# Antibody Fv design against a Halococcus thailandensis AAA ATPase

The target was an AAA ATPase from Halococcus thailandensis, possibly a single domain of the protein. The site covered a helix, the loop after it, the start of the next helix and part of a later loop.

Target sequence: MLRTGRFSEKIEVPPPAADTRIALFDAHLSAPVDGIDPEAIGARTDGFVASDMANVAERSARKAMQRAKSETGSGEVTQQDVMEAVSEVDSGQ

Starting Fv: VH: EVQLVQSGAEVKKPGESLNISCKASGYTFPYYWIAWVRQLPGKGLEWMGIIQPILEIIRYSPSFQGQVTISADKSISTAYLQWRSLKASDSAVYYCARLKSPLSAFDLWGRGTLVTVSS VL: QSVLTQPPSVSGAPGQRVTISCAGSSSNIGGGYSVYWYQQLPGTAPKLLIYGNNIRASGVPDRFSGSKSGTSASLAITGLQAEDEADYYCQSSDSSVPGSAVFGTGTKVTVL

Here is the predicted structure of the unmutated complex.
């Protein structure tokens, strides 16, 4: 841990472990889901922080909502929606 | 090999406490949610509540809020269902089941724990 | 607590088709929530049969099929066999209790 000249103003927090990242994703996802594999989320999000996992959830829900508007399927979040969201967050930061 | 192993049958008296367990093996326990489901004799399935073991997010059915306590110990991959004071009407089979996320299927079930509460 | 309504029993001869209805409302099935089906053989735990309205779980024979329309869902069993004699439950979620599971009342399938 780095120590600065002021207590608590500079704290380095390690990225969350896979189990915590999956739980954060679940906590931020309010949309219905279908067939989401938590193992894939854990495996593909190494180094993601809490805000990244929230972003993945938000993007996933948006993709499902867009699909519902276009009449191509139900508004449920799919594994594909999640993996696309992960790729976007990972690469388009 | 992927399984939920529940603690054995219990015979109790009204007013006694009880803690029954559900031990996971063969998968990464903290990645998943665990639900508890009651089945009264000759009746259907009733959702009691759900827990996420890492953030300790617990949600109860309104019918069971305040009646039981759901908890987990991730260090031993185990979920628990607890009563402070059993009633005869608590006689039932209690199942634990796994979910990949809230609102998803119960894709893995324990064999159930028979609880008999009689005077 | 919300419930999904199923007929108490259905029956059929070996080889026949039976269907099990699952009637919900706008707060559950009609609200876009998925429908799941479980088989409970006598004296055993429930087993996932159908998820995502119409997708068979691993190892489930193709004579089982699910569908969803409006506020209701249906499970069909074609080519009915003796081992299909069991209790069947539909399940969904309900917006009135966030994060909840709502089970159907259950249907006993009898093979004549």
């Amino acid at each position: 841990m780095l120590r600065t000249g002021r207590f608590s103003e500079k704290i380095e927090v390690p990225p969350p472990a896979a189990d915590t990242r999956i739980a954060l994703f679940d906590a931020h996802l309010s949309a219905p889901v279908d067939g989401i594999d938590p193992e894939a989320i854990g495996a593909r999000t190494d180094g993601f922080v809490a805000s990244d996992m929230a972003n993945v959830a938000e993007r996933s829900a948006r993709k499902a909502m867009q699909r519902a508007k276009s009449e191509t399927g139900s508004g449920e979040v799919t594994q594909q929606d999640v993996m696309e969201a992960v790729s976007e967050v990972d690469s388009g930061q | 090999e992927v399984q939920l192993v529940q603690s054995g049958a219990e015979v109790k008296k009204p007013g006694e406490s009880l803690n029954i367990s559900c031990k996971a093996s063969g998968y990464t326990f903290p990645y998943y949610w665990i639900a508890w489901v009651r089945q009264l004799p000759g009746k259907g399935l009733e959702w009691m509540g759900i827990i996420q073991p890492i953030l300790e997010i617990i949600r109860y059915s309104p019918s069971f809020q305040g009646q039981v306590t759901i908890s987990a110990d991730k260090s031993i991959s185990t979920a628990y269902l607890q009563w402070r004071s059993l009633k005869a009407s608590d006689s039932a089979v209690y199942y634990c089941a796994r979910l990949k996320s809230p609102l998803s299927a119960f894709d893995l079930w324990g064999r159930g724990t028979l609880v008999t509460v009689s005077s | 607590q919300s419930v999904l309504t199923q007929p108490p029993s259905v029956s059929g001869a070996p080889g026949q088709r039976v269907t099990i209805s699952c009637a919900g409302s706008s707060s559950n099935i009609g609200g876009g929530y998925s429908v799941y089906w479980y088989q409970q053989l006598p004296g055993t735990a429930p087993k996932l049969l159908i998820y995502g309205n119409n997708i068979r779980a691993s190892g489930v024979p193709d004579r089982f099929s699910g569908s969803k329309s409006g506020t209701s869902a249906s499970l069909a069993i074609t080519g009915l066999q003796a081992e299909d004699e069991a209790d069947y439950y539909c399940q969904s979620s309900d917006s009135s209790v966030p994060g909840s599971a709502v089970f159907g009342t259950g249907t006993k399938v009898t093979v004549l």

All structures and binding outcomes here were predicted by computer, and none was measured at the bench. Numbering is sequential along each chain. Binder residues are marked VH or VL, and unmarked residues belong to the target. Each candidate was made from, and compared with, the best design up to that point, called the working design.

1. With VL Y36R, predicted affinity rose sharply. The tyrosine, in CDR-L1, had only grazed Val33, whereas the arginine formed a salt bridge with Asp34. Giving this acidic loop residue a positive partner probably accounted for the gain. The edit was kept.

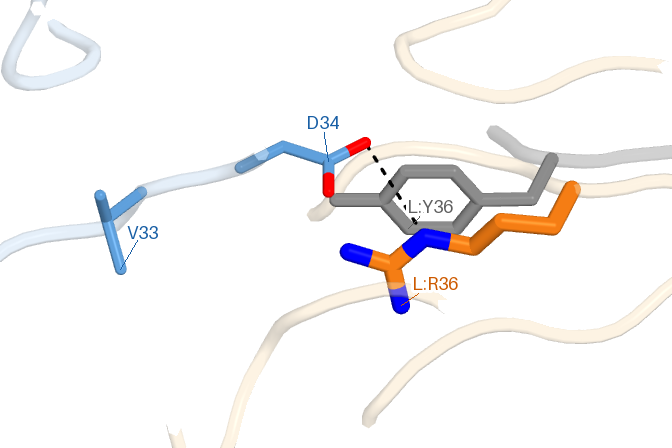
VL Y36R is shown beside Val33 and Asp34, with the old side chain gray, the new one orange and target residues blue. Here and below, any dashes link polar atoms that lie close in one sampled model; the text counts only contacts that most of the models share.

2. VH L55I and VH K100M together greatly reduced predicted binding. VH Leu55 in CDR-H2 had rested against Ala23 and Leu24, and VH Lys100 in CDR-H3 against Pro38. The candidate could not be placed reliably on the target, and neither edit could be blamed alone. Both were dropped.

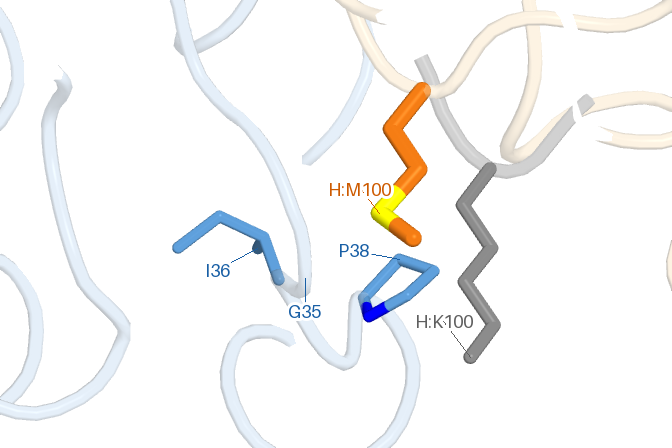
VH K100M is shown with Gly35, Ile36 and Pro38.

3. After VL S34R, predicted affinity fell steeply. The CDR-L1 serine had touched Asp34 and hydrogen-bonded to Glu76. Arginine contacted both and made a salt bridge with Glu76, so the contacts did not explain the loss. Serine stayed.

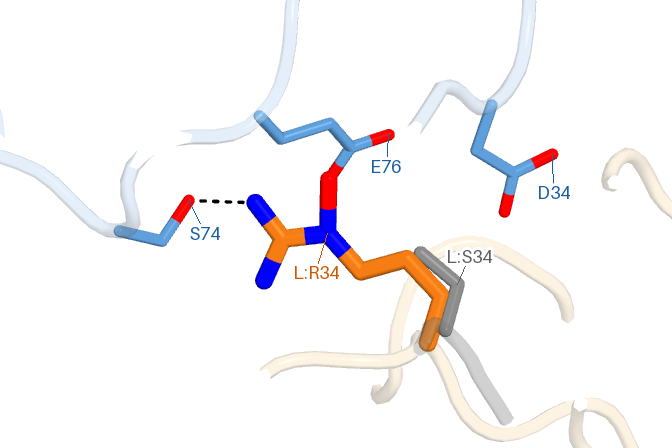
VL S34R is shown with Asp34, Ser74 and Glu76.

4. VH S101R left predicted binding much reduced. The CDR-H3 serine had just brushed Asp26 and Val33. Arginine formed a salt bridge with Asp26 and pressed against Leu29, Val33 and Ile36, but VH Leu55 lost Leu24. Fitting in the long side chain may have disturbed packing elsewhere. The edit was discarded.

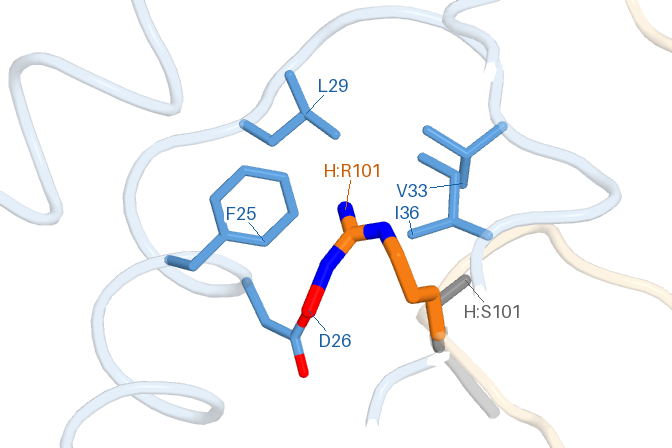
VH S101R is shown among Asp26, Leu29, Val33 and Ile36.

5. For VH T28A, the fall in predicted affinity was large. Threonine and alanine alike made only marginal contact with Glu39 from CDR-H1, which left the result unexplained. Threonine was retained.

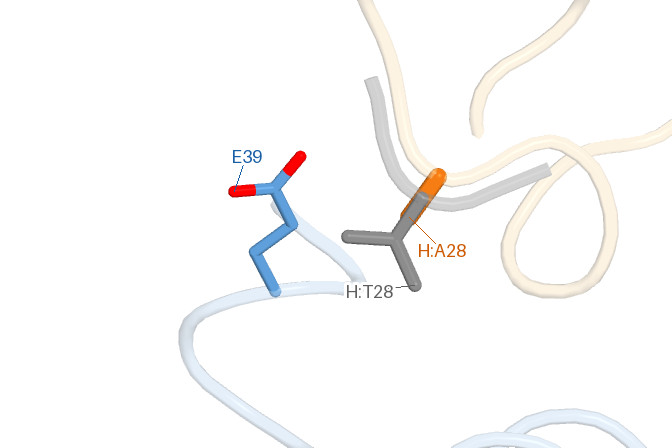
VH T28A is shown near Glu39.

6. VH Y31N strongly reduced predicted binding. The CDR-H1 tyrosine had spanned Ala18, Asp19, Ile22, Pro38 and Glu39, while the asparagine candidate had no dependable modelled position. A small polar side chain probably could not replace a ring lying across two helices. Tyrosine stayed.

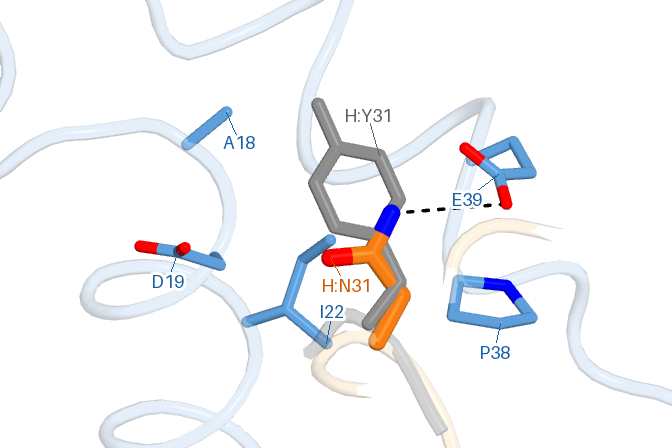
VH Y31N is shown with Ala18, Asp19, Ile22, Pro38 and Glu39.

7. With VH L55F, predicted affinity fell far below that of the working design. Leucine had fitted against Ala23 and Leu24, but phenylalanine found no lasting contact. The binder shifted, losing the packing of VH Trp33 against Asp26, VH Gln52 against Ala23 and VH Ile54 against Thr20. The rigid ring seemed too bulky for this helix face and was not kept.

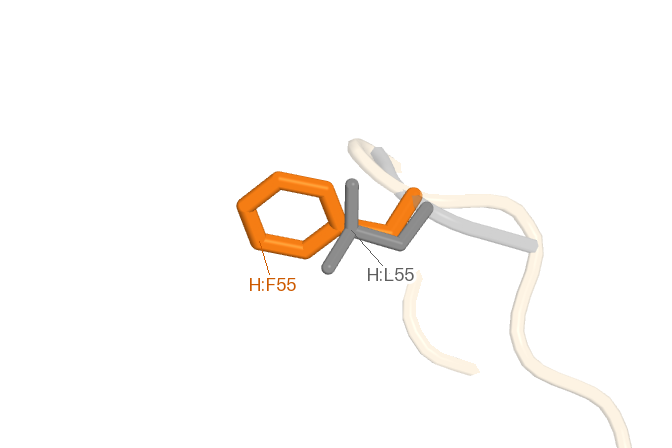
VH L55F is shown with the old binder laid onto the new pose.

8. VH P30T greatly improved predicted binding. The CDR-H1 proline had lain against Asp19; threonine did the same and added a hydrogen bond. Proline has no donor to offer a carboxylate, so the new bond plausibly outweighed the loss of contact between VH Ile54 and Thr20. This candidate became the working design.

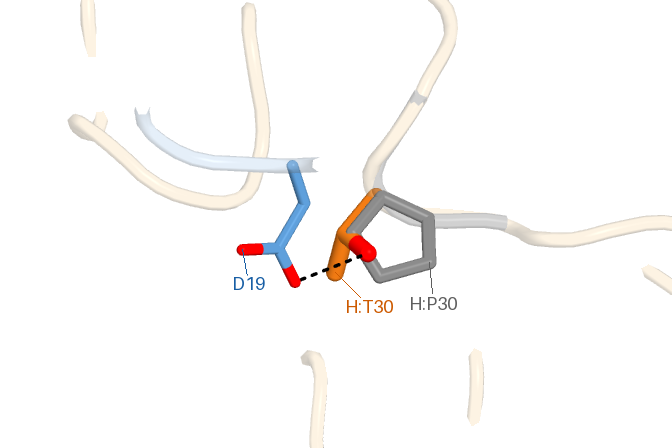
VH P30T is shown beside Asp19.

9. VH Y31T brought a steep fall in predicted affinity. Threonine still touched Asp19 and Ile22 and hydrogen-bonded to Glu39, but no longer reached Ala18. Hydrogen bonds from VH Tyr32 to Glu39 and from the VH Ala105 backbone to Asp34 also disappeared. The new bond apparently could not compensate, and the edit was dropped.

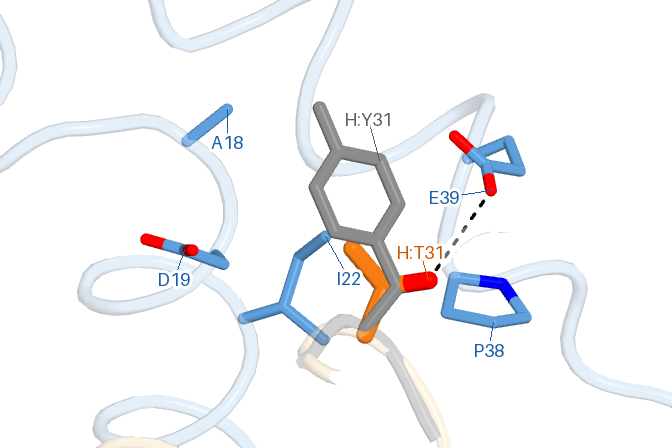
VH Y31T is shown with Ala18, Asp19, Ile22 and Glu39.

10. After VH Y31F, predicted binding was essentially unchanged. Phenylalanine covered Ala18, Asp19, Ile22 and Glu39 just as tyrosine had, suggesting that the ring mattered and the hydroxyl added little. The working design kept tyrosine.

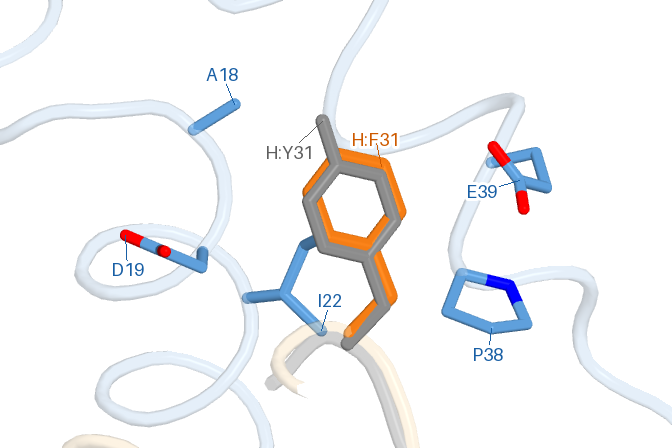
VH Y31F is shown with Ala18, Asp19, Ile22 and Glu39.

11. Combining VH Y31M with VH L55W severely reduced predicted binding. The original residues had both lain against the helical part of the site, and no trustworthy arrangement emerged for their replacements. Losing one ring and adding another where phenylalanine had fared badly could each have contributed. Neither edit was kept.

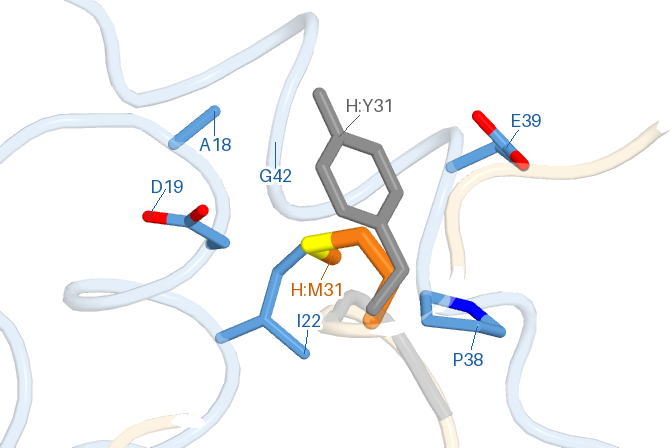
VH Y31M is shown laid onto the earlier design's pose, near Asp19, Ile22, Pro38 and Glu39.

12. With VH L103P and VL S34P, predicted affinity rose. In CDR-H3, VH Pro103 settled against Val33, which leucine had only skimmed. VL Pro34 gave up hydrogen bonding to Glu76 but lay against it and Asp34. Elsewhere, VH Ser101 gained a hydrogen bond to Asp26, and VH Ser104 and VL Arg36 gained packing against Asp34, while VH Tyr32 lost its bond to Glu39. The prolines may have stiffened their loops in a suitable shape, though their separate effects were unknown. Both were carried forward.

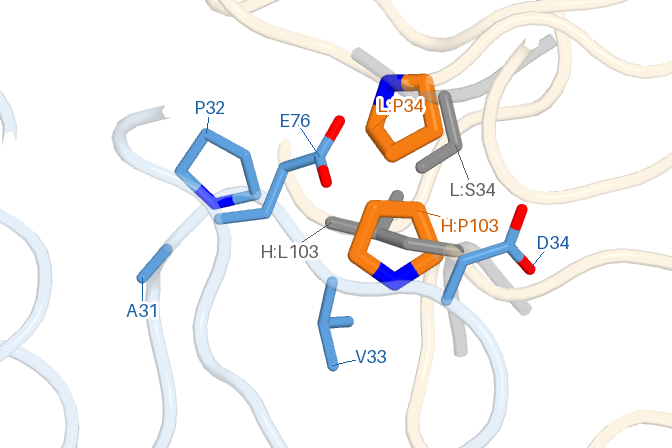
VL S34P and VH L103P are shown with Pro32, Val33, Asp34 and Glu76.

13. VH T30H reduced predicted binding by a wide margin. Histidine preserved the hydrogen bond and packing with Asp19, but VH Tyr31 lost Ala18, VH Pro103 lost Val33 and VH Ser104 lost Asp34. The larger side chain may have altered how the whole binder sat. Threonine stayed.

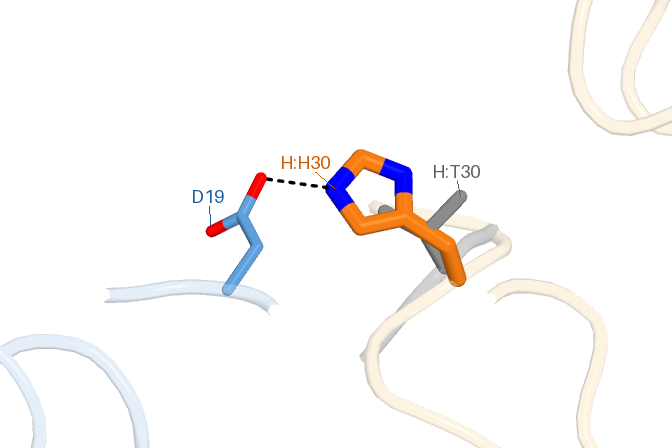
VH T30H is shown beside Asp19, with the old binder laid onto the new pose.

14. When VH P103V was paired with VL N53A, predicted affinity fell. Valine scarcely reached Val33, and alanine removed the CDR-L2 hydrogen bond to Glu76. CDR-H3 also lost contacts with Asp26, Asp34 and Gly35, although VH Tyr32 regained its bond to Glu39. Either edit could have been responsible, and both were dropped.

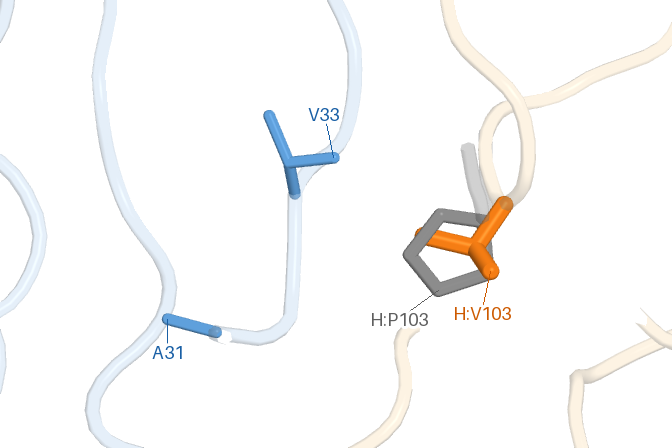
VH P103V is shown with Ala31 and Val33.

15. VH Y31R with VL N53S gave greatly reduced predicted binding. Arginine made salt bridges with Asp19 and Glu39 but gave up the ring's packing against Ala18, Ile22 and Pro38. Serine did not keep the bond to Glu76. Other residues gained contacts with Ala27 and lost packing against Asp19, Gly35 and Pro38. The charge pairs apparently could not offset the combined losses, and the candidate was set aside.

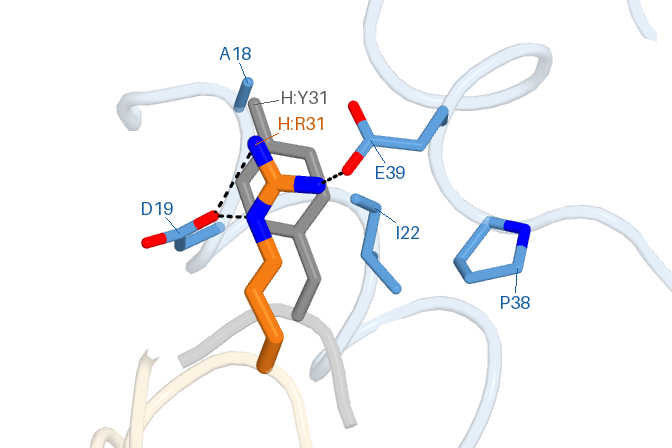
VH Y31R is shown with Ala18, Asp19, Ile22, Pro38 and Glu39.

16. Following VH P103F, predicted affinity fell. Proline's packing against Val33 gave way to glancing contacts with Leu29, Ser30, Ala31 and Val33. The same neighbouring CDR-H3 contacts vanished as in candidate 14, this time from a single edit, supporting the idea that proline held the loop in shape. Proline was retained.

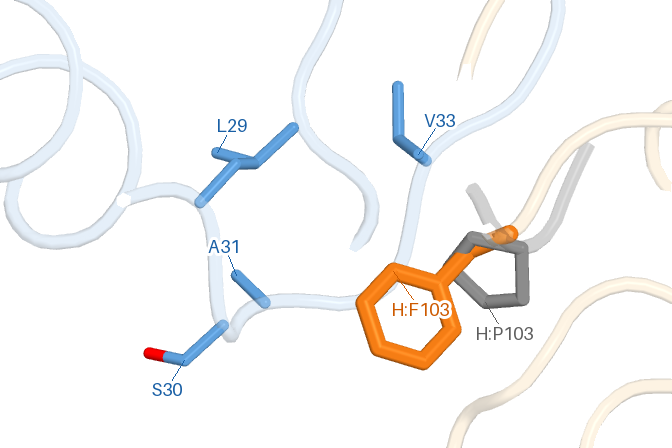
VH P103F is shown with Leu29, Ser30, Ala31 and Val33.

17. VH S101R plus VL Y51F sharply reduced predicted binding. Arginine replaced serine's hydrogen bond to Asp26 with a salt bridge and bonded to the backbone of Asp26, Leu29 and Ala31. However, VH Leu55 lost Leu24, VH Lys100 lost Gly35 and VH Pro102 lost Asp26. In the framework, VL Phe51 touched Asp34 as tyrosine had. Candidate 4 made arginine the likelier cause, and neither edit was kept.

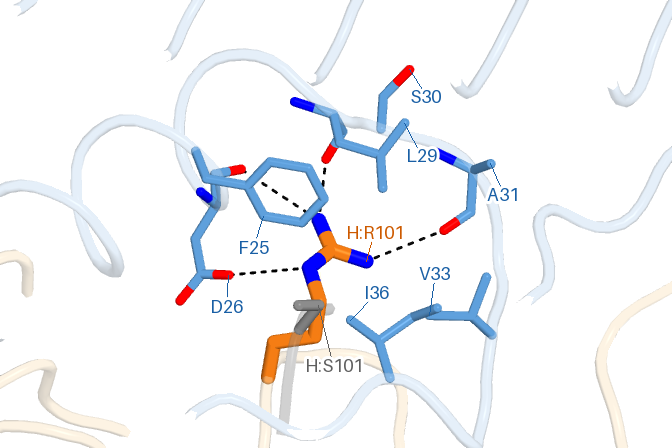
VH S101R is shown among Asp26, Leu29, Ala31 and Val33.

18. With VH S104L and VL R36F, predicted affinity fell heavily. In CDR-H3, leucine touched Val33 but gave up serine's contact with Asp34 and its bond to the Gly35 backbone. Phenylalanine made no stable contact, forfeiting arginine's salt bridge with Asp34 and its bond to the Val33 backbone. The VH Ala105 backbone also lost Asp34. Nonpolar side chains probably suited this polar stretch poorly, and both edits were discarded.

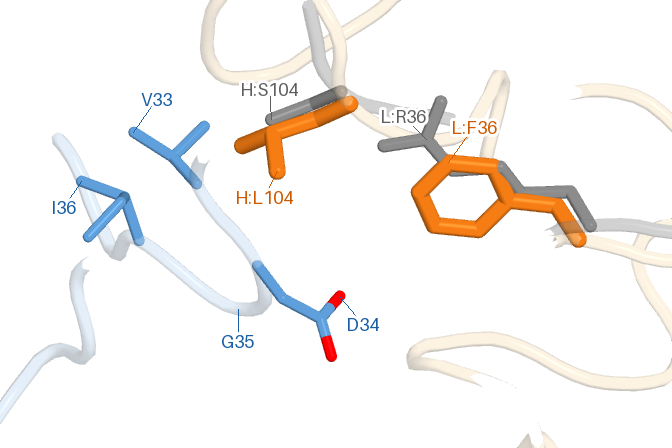
VH S104L and VL R36F are shown with Val33, Asp34, Gly35 and Ile36.

The best design overall was candidate 12, carrying VH P30T, VH L103P, VL S34P and VL Y36R. Its predicted binding was greatly improved over the start, and its interface was modelled with confidence.

Final Fv: VH: EVQLVQSGAEVKKPGESLNISCKASGYTFTYYWIAWVRQLPGKGLEWMGIIQPILEIIRYSPSFQGQVTISADKSISTAYLQWRSLKASDSAVYYCARLKSPPSAFDLWGRGTLVTVSS VL: QSVLTQPPSVSGAPGQRVTISCAGSSSNIGGGYPVRWYQQLPGTAPKLLIYGNNIRASGVPDRFSGSKSGTSASLAITGLQAEDEADYYCQSSDSSVPGSAVFGTGTKVTVL

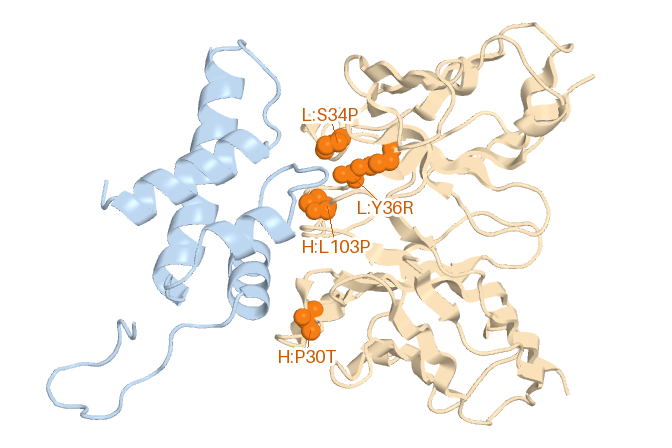
The final complex is shown with the target pale blue, the binder pale orange and side chains that differ from the start as orange spheres.

Against the target's helices, the predictions favored a small hydrogen-bond donor at VH 30 for Asp19, tyrosine or phenylalanine at VH 31 across the patch around Ile22, and leucine at VH 55 against Ala23 and Leu24. Asp26 was met by hydrogen bonds from VH Trp33 and the compact VH Ser101.

Along the target's loops, they favored arginine at VL 36 opposite Asp34 and proline at VH 103 against Val33. VL Pro34, VH Ser104 near Gly35 and VL Asn53 at Glu76 also belonged to the preferred interface, though their value was tested only in paired edits. The predictions disfavored losing the ring at VH 31, adding bulk at VH 30, 55 or 101, and alanine at VH 28. Acidic as the site was, arginine at VL 34 or VH 101 reduced predicted binding despite new salt bridges, so charge pairing alone was a poor guide.